Scientist: What is the target, and which part of it does the binder meet? I have both starting sequences here.
Target: MDFAFNAPEARRASSIWSYGLTRAGGNEILAKKGCIMGMVSNVAEILAALSAALECGPLEADEKGRVLFGLDQDMGAALFMEEDGDSGLSAIVACIVVGRPDPADAELLHDLLCANYMWTASGDGTLAIDGESGLLVVHRMMELPMSPADFIDLFSSLVGSARYWRSRLEPEAGSAVLPGSAGMLRV
Starting binder, a 92-residue minibinder: MRVLSISSGDGYNEFRYHSKVNGKTYTRRAPYISDLDKLMAEIIDFLKEVVRDEIESDELSDEELAAIISLARALLAVYQIFGGDDDERRRR

Here is the predicted structure of the unmutated complex.
Amino acid sequence: MDFAFNAPEARRASSIWSYGLTRAGGNEILAKKGCIMGMVSNVAEILAALSAALECGPLEADEKGRVLFGLDQDMGAALFMEEDGDSGLSAIVACIVVGRPDPADAELLHDLLCANYMWTASGDGTLAIDGESGLLVVHRMMELPMSPADFIDLFSSLVGSARYWRSRLEPEAGSAVLPGSAGMLRV
Amino acid sequence: MRVLSISSGDGYNEFRYHSKVNGKTYTRRAPYISDLDKLMAEIIDFLKEVVRDEIESDELSDEELAAIISLARALLAVYQIFGGDDDERRRR
Repeated sequence: MDFAFNAPEARRASSIWSYGLTRAGGNEILAKKGCIMGMVSNVAEILAALSAALECGPLEADEKGRVLFGLDQDMGAALFMEEDGDSGLSAIVACIVVGRPDPADAELLHDLLCANYMWTASGDGTLAIDGESGLLVVHRMMELPMSPADFIDLFSSLVGSARYWRSRLEPEAGSAVLPGSAGMLRV
Repeated sequence: MRVLSISSGDGYNEFRYHSKVNGKTYTRRAPYISDLDKLMAEIIDFLKEVVRDEIESDELSDEELAAIISLARALLAVYQIFGGDDDERRRR
């Protein structure tokens, strides 16, 4: 938690990895393009496995490399590819929109912060509020390469966290029991 | 679990839904819609077409309409955060 995005990591902190690619010569850009194409193949395998698990037909990236879809019960999901050229890492970021918390509900906001502590109460993701929309999300960066089965397990855990916290946004929060990860994808 | 996806191309949005009821894949390509209220209306219209075809009826129950609206809200919520032209939260 003490590692701010201002450090040159794969987040908002003045995204030096992207600018490093633009300063590289053409040969280095082509080398990173070859690495990116290897990760594109792994991503395609992951998306095929996810679409099979969800029984939803092909999931395809949009023009900006994003996969955007709605799930039952008001949950939206986004997947997008992250490149970190300086570290050589590549990842899929998965984000699930939970809902709109009441900003005056101090107990809920406190519980959200507690849930992020050590990640075990957030489905191994991070609970966050998008400041512009006010929407609560749970998201996780998943480093590539990754087997499709492992991705599905992690995605299922993230969905489970989202469902739990969505139930907490209702007036009688705290009565819901988190579903198991396997049960969430069978429905 | 129902899944409704959206993809964007050169000046368009494409909705996709695969029905477990009849095994069909439904797609609709619409000109790009920047107004979120208009996008919501287009999504709802698409899903009404799908559900009417699934049940072979033009009349939708209140429960079917609620489910359509719920799924449309789900897609719109994620599109609201990530679907716009400028997405600096995702990019560095």

Colleague: It is a Tir chaperone family protein from Desulfovibrionaceae, possibly one domain of a longer chain. Chaperones of this kind help bacteria handle proteins destined for type III secretion. The site centers on a target strand running from Arg66 to Asp72, with an apolar patch beside it: Ala77, Ala78, Phe80, Cys95 and Val97. Charged residues such as Glu55, Glu63, Lys64, Asp74 and Asp130 surround that. The binder's first strand pairs with the target strand, and its second helix covers the patch. Structures and verdicts on binding alike come from computation, not from experiment.

Scientist: Start with R92V, in the loop at the binder's C-terminal end. What happens?

Colleague: It is predicted to be harmless, so the starting design remains the current lead. Binder Arg92 lies against target Trp17, while Val92 has no lasting contact. The Trp17 contact is probably dispensable. Elsewhere, the backbone of binder Gly83 gains a hydrogen bond to target Arg66.

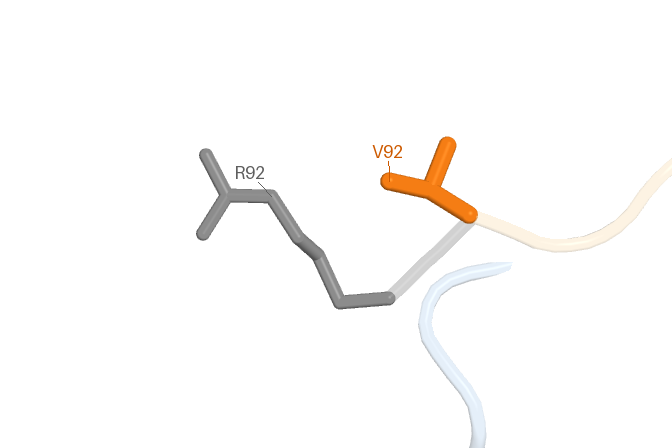
R92V, with the old binder laid onto the new pose: old side chain gray, new one orange, and no target residue (blue) close enough to be drawn. Only one of the repeated predictions is pictured each time, with dashes for its possible hydrogen bonds; the description keeps to bonds found in a majority of the models.

Scientist: The next round moves to the first strand, with I6K. How does it fare?

Colleague: I6K is predicted to be harmful, and the lead stands. Binder Ile6 pairs backbone to backbone with target Leu68 and rests its side chain there too. Lys6 keeps neither contact, and the whole pose shifts: binder Ser70 and Leu71 pick up target Gln73, while Arg2 loses its backbone hydrogen bond to Asp72. The likely reason is polarity, since a charged side chain is a poor match for an oily leucine.

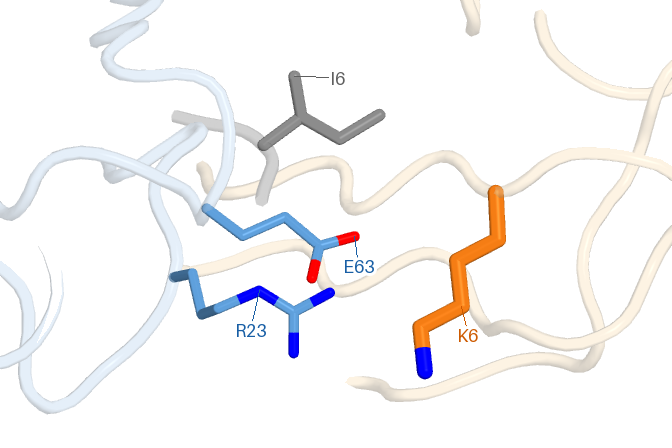
I6K, with the old binder laid onto the new pose, beside target Arg23 and Glu63.

Scientist: Now three mutations together: L71N and L75F on helix 2, and R91Y on helix 3.

Colleague: As a set they are predicted to be harmful, and the lead is unchanged. Binder Leu71 sits against target Gly70 and Leu71; Asn71 holds nothing steadily. Leu75 covers target Phe69, whereas Phe75 moves to Leu68. Arg91 only grazes Ser15, and Tyr91 has no lasting contact. The binder's first strand also loses contacts with Phe69 and Asp72. Polar Asn71 may suit this apolar spot badly, but the round can't separate the three.

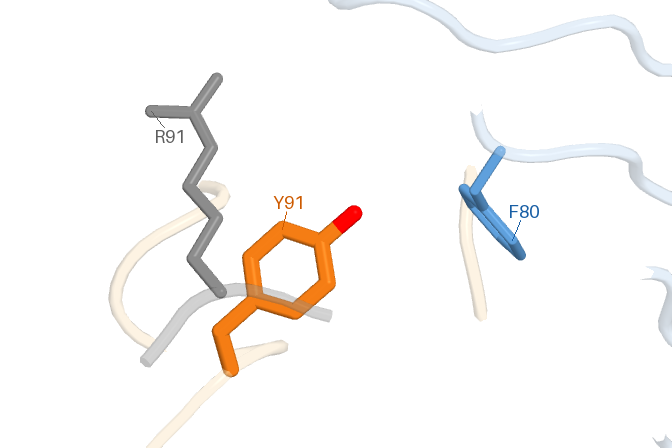
R91Y, with the old binder laid onto the new pose, beside target Phe80.

Scientist: What about Q80D alone, further along helix 2?

Colleague: Harmless, according to the prediction, and the lead stays. Binder Gln80 leans on target Ser133; Asp80 merely comes near Leu135. The backbone hydrogen bond from binder Gly84 to Arg66 goes as well. Apparently neither contact is essential.

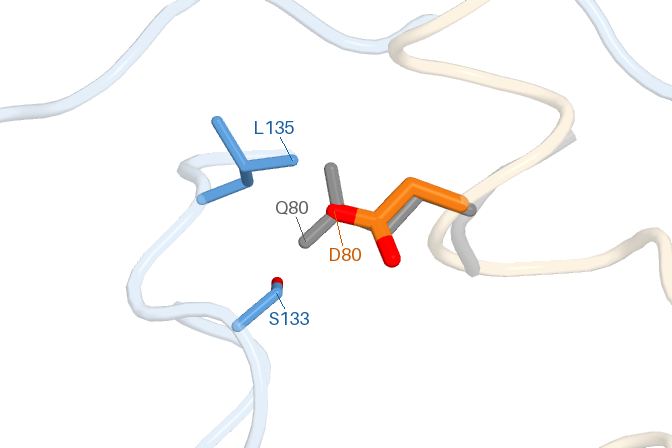
Q80D, beside target Ser133 and Leu135.

Scientist: Then L71Y and I81L on helix 2, with R91S on helix 3?

Colleague: This combination is predicted to be harmful, so it is not carried forward. Tyr71 looks well connected: its side chain hydrogen-bonds to the backbone of target Gly70, and its backbone pairs with Gln73. Leu81 keeps Ile81's contacts with Val97 and Leu135 and adds Asp130. Ser91 loses a marginal contact with Ser15. Yet the pose shifts, costing Arg2's backbone bond to Asp72 and binder Ala74's contact with Gly70. Tyrosine's extra bulk may force that shift, though the mutations came together.

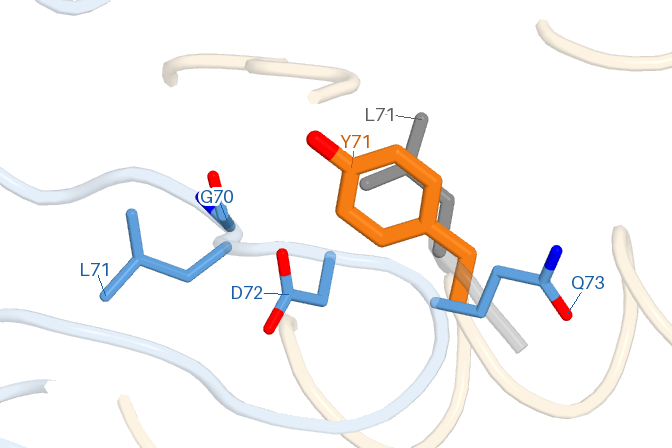
L71Y, beside target Gly70, Leu71, Asp72 and Gln73.

Scientist: The following round changes R16K and H18T on strand 2, and S70N on helix 2.

Colleague: The trio is predicted to be strongly harmful, and the lead holds. In the lead, binder Arg16 is loosely near target Pro58 and Glu60, His18 rests on Cys56 and Gly57, and Ser70 hydrogen-bonds to both the side chain and the backbone of Asp74. The new complex is modelled too uncertainly for its contacts to be read, so they can't say which mutation matters.

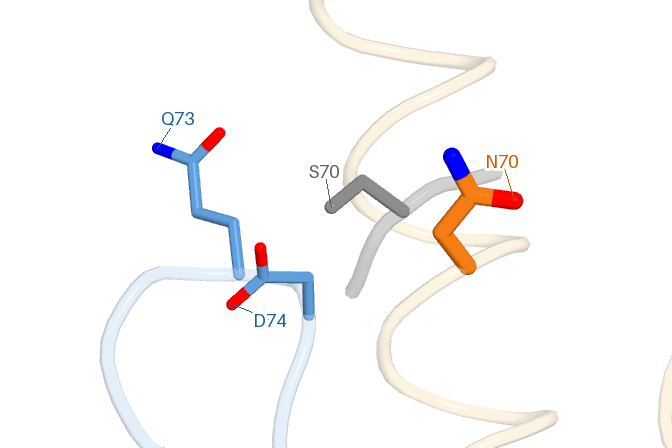
S70N, beside target Gln73 and Asp74.

Scientist: And R91L by itself, on helix 3?

Colleague: Predicted harmless; the lead doesn't change. Binder Arg91 has only a slight contact with target Ser15, and Leu91 has an equally slight one with Phe80. With so little contact either way, the side chain here probably counts for little.

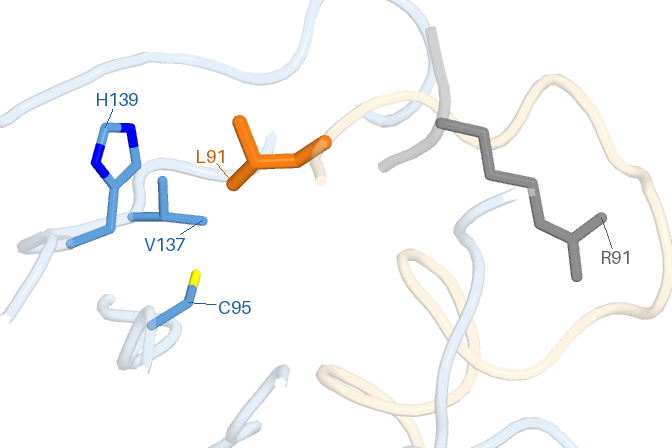
R91L, with the old binder laid onto the new pose, beside target Cys95, Val137 and His139.

Scientist: Next come V78M and I81K on helix 2, plus R90I on helix 3.

Colleague: Together they are predicted to be harmful, leaving the lead in place. Met78 keeps all of Val78's apolar contacts and adds target Phe69. Lys81 gives up Val97 and Leu135 for a salt bridge with Asp130. Arg90 lies on Phe80 but close to like-charged Arg66; Ile90 touches nothing steadily. Binder Ser5, Ala74 and Ala77 each lose a contact too. One salt bridge may not repay the lost apolar contact, but the blame remains shared.

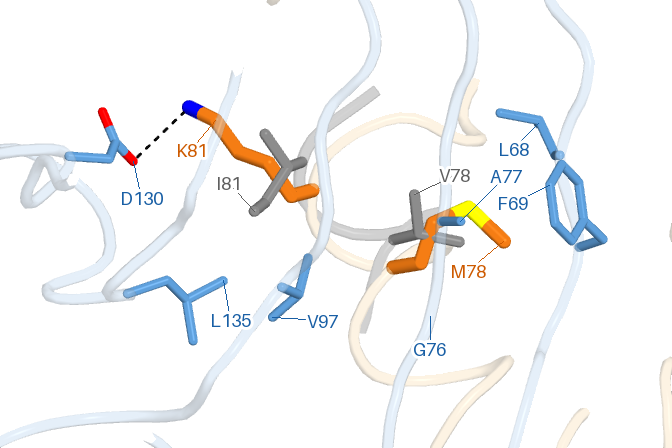
V78M and I81K, beside target Leu68, Phe69, Gly76, Ala77, Val97, Asp130 and Leu135.

Scientist: Back to strand 1 for L4I. What does it do?

Colleague: L4I is predicted to be helpful, and it becomes the current lead. Binder Leu4 pairs backbone to backbone with target Gly70. Ile4 keeps that pairing and also rests its side chain on Gly70. Elsewhere, binder Met1 reaches Asp72 and Arg91 forms a salt bridge with Glu82. Leucine and isoleucine are equally large and oily, so the difference presumably lies in shape.

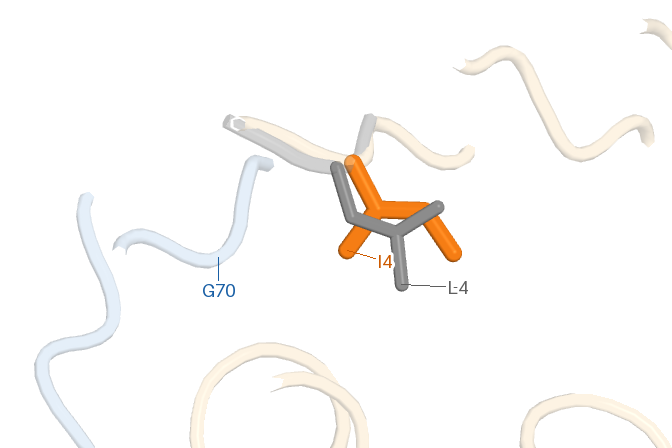
L4I, beside target Gly70.

Scientist: If position 4 is then trimmed with I4A?

Colleague: That is predicted to be harmless, and the lead keeps Ile4. Ala4 retains the backbone pairing with target Gly70 but loses the side-chain contact. Binder Val78 lets go of Val97, and Arg89 and Arg91 lose their salt bridges with Glu132 and Glu82. Gly70 has no side chain to grip, so size at position 4 may matter little.

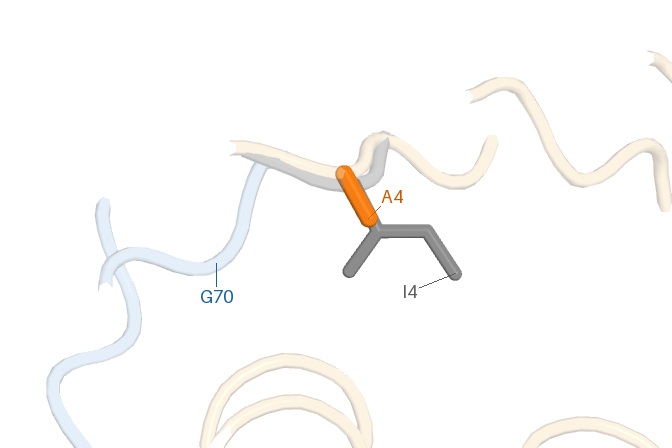
I4A, beside target Gly70.

Scientist: Another triple: D10A in a loop, with S70H and V78L on helix 2.

Colleague: The prediction is harmful, and the lead stands. Binder Asp10 makes a backbone hydrogen bond to target Glu63 that Ala10 lacks. His70 still hydrogen-bonds to the side chain of Asp74, but not to its backbone. Leu78 gains Phe69 while losing Ala78 and Val97. Leucine's different shape may fit the patch less well, though any of the three could be responsible.

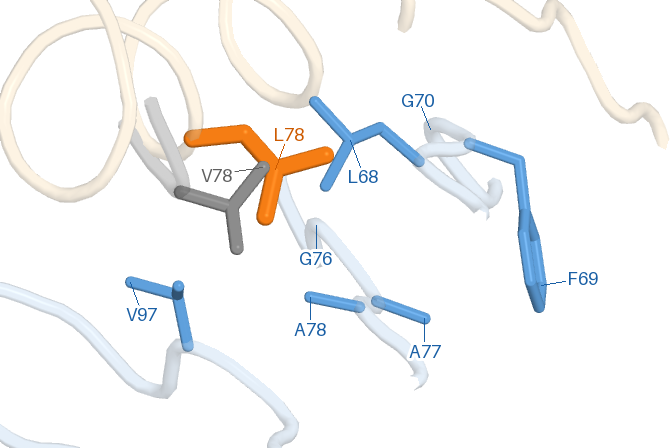
V78L, beside target Leu68, Phe69, Gly70, Gly76, Ala77, Ala78 and Val97.

Scientist: Then R2T and I6E on strand 1, together with Y12Q on strand 2?

Colleague: Strongly harmful, by prediction, so the lead is kept. Binder Arg2 loses its backbone hydrogen bonds to target Asp72, and Thr2 only skims Phe69 and Gly70. Glu6 gives up Leu68 and ends up near Asp62, Glu63 and Arg66. Position 12 has no steady contact before or after. The pose shifts, and Ile4's pairing with Gly70 breaks. Negative Glu6 near two acids is a plausible contributor, but not an isolated one.

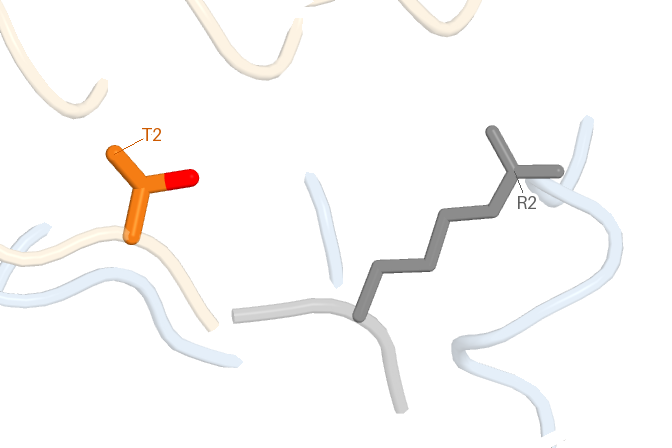
R2T, with the old binder laid onto the new pose and no target residue close enough to be drawn.

Scientist: What of Y12K on strand 2, with L75N and F82V on helix 2?

Colleague: They are predicted to be strongly harmful as a group, and the lead survives. Position 12 again touches nothing steadily. Binder Leu75 rests on target Phe69 and Gly70, which Asn75 scarcely reaches. Val82 still meets Phe80 but loses Ala78, Cys95 and the backbone hydrogen bond to Arg66. Strand 1 loosens as well, at Arg2, Ser5 and Ile6. Polar Asn75 facing Phe69 may be part of the trouble.

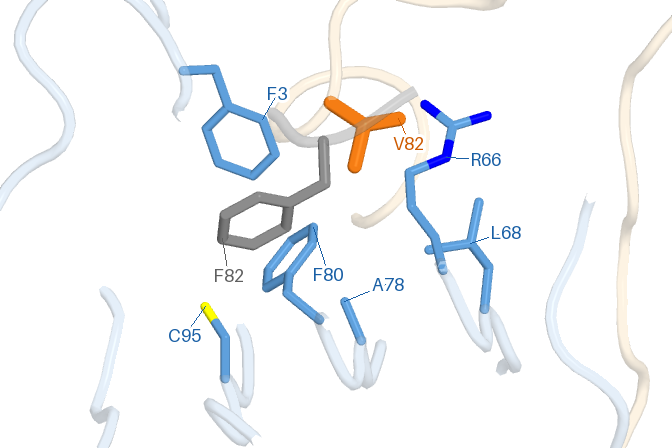
F82V, beside target Phe3, Arg66, Leu68, Ala78, Phe80 and Cys95.

Scientist: The next set is M1S and S8T, near and on strand 1, and D86E in a loop.

Colleague: This set is predicted to be helpful, and all three mutations enter the current lead. The contacts don't explain why. Binder Met1 lies on target Leu71 and Asp72, while Ser1 has only faint contact with Leu54 and Asp72. Thr8 keeps Ser8's loose neighbors, Asp62, Glu63 and Arg66. Position 86 has no contact either way, and Arg91's salt bridge with Glu82 disappears.

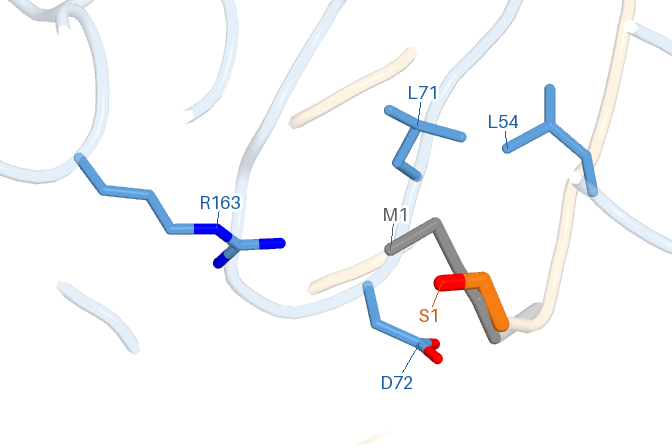
M1S, beside target Leu54, Leu71, Asp72 and Arg163.

Scientist: And S1V in the first loop, with L76F and F82G on helix 2?

Colleague: Harmless overall, in the prediction, and the lead keeps Ser1, Leu76 and Phe82. Val1 stays loosely near target Leu54, Leu71 and Asp72. Leu76's faint contact with Met184 is lost in Phe76. Gly82 keeps the backbone hydrogen bond to Arg66 but gives up Ala78, Phe80 and Cys95. Binder Ile81 gains Cys95 and Val137, which may offset part of that apolar loss.

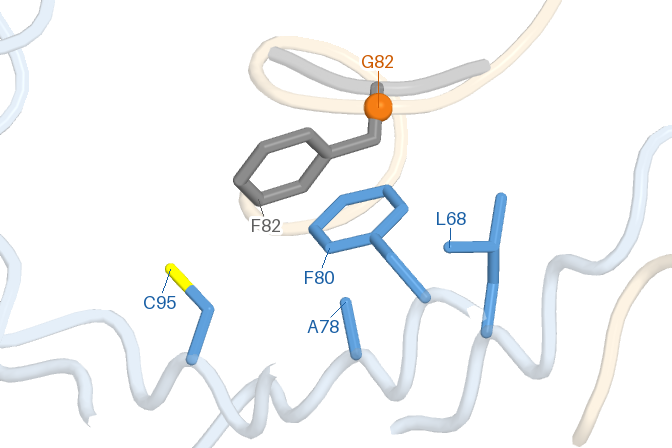
F82G, beside target Leu68, Ala78, Phe80 and Cys95.

Scientist: So which design ends up best?

Colleague: The one carrying L4I, M1S, S8T and D86E. It is predicted to bind far better than the start, with a confidently modelled interface.
Final binder: SRVISISTGDGYNEFRYHSKVNGKTYTRRAPYISDLDKLMAEIIDFLKEVVRDEIESDELSDEELAAIISLARALLAVYQIFGGDEDERRRR

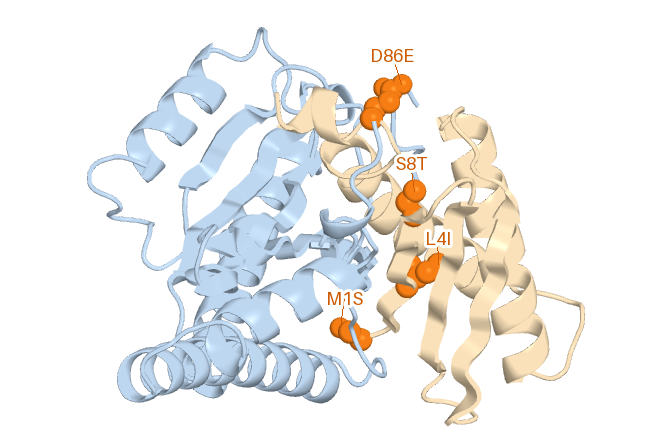
The whole final complex, target pale blue and binder pale orange, with the side chains that differ from the start as orange spheres.

Scientist: What does this target want from a binder?

Colleague: First, the predictions favor a strand that pairs with target Leu68 and Gly70. Position 6 wants an apolar side chain such as isoleucine: lysine alone is harmful there, and glutamate appears in a strongly harmful set. Position 4 takes isoleucine or alanine about equally well, with isoleucine preferred to leucine.

Second, they favor an apolar helix face over the patch: Leu71, Leu75, Val78 and Ile81. Every set that changes one of these is harmful, though none isolates a single position. Polar replacements at 71 and 75, or a charge at 81, look like poor bets. Phe82 is less clear, since its loss is tolerated in one set and not in another.

Third, keep Ser70 by Asp74, and His18 by Cys56 and Gly57, as a caution: they change only in harmful sets. Positions 80, 91 and 92 look freer, each tolerating a single mutation. Above all, avoid placing charge against Leu68.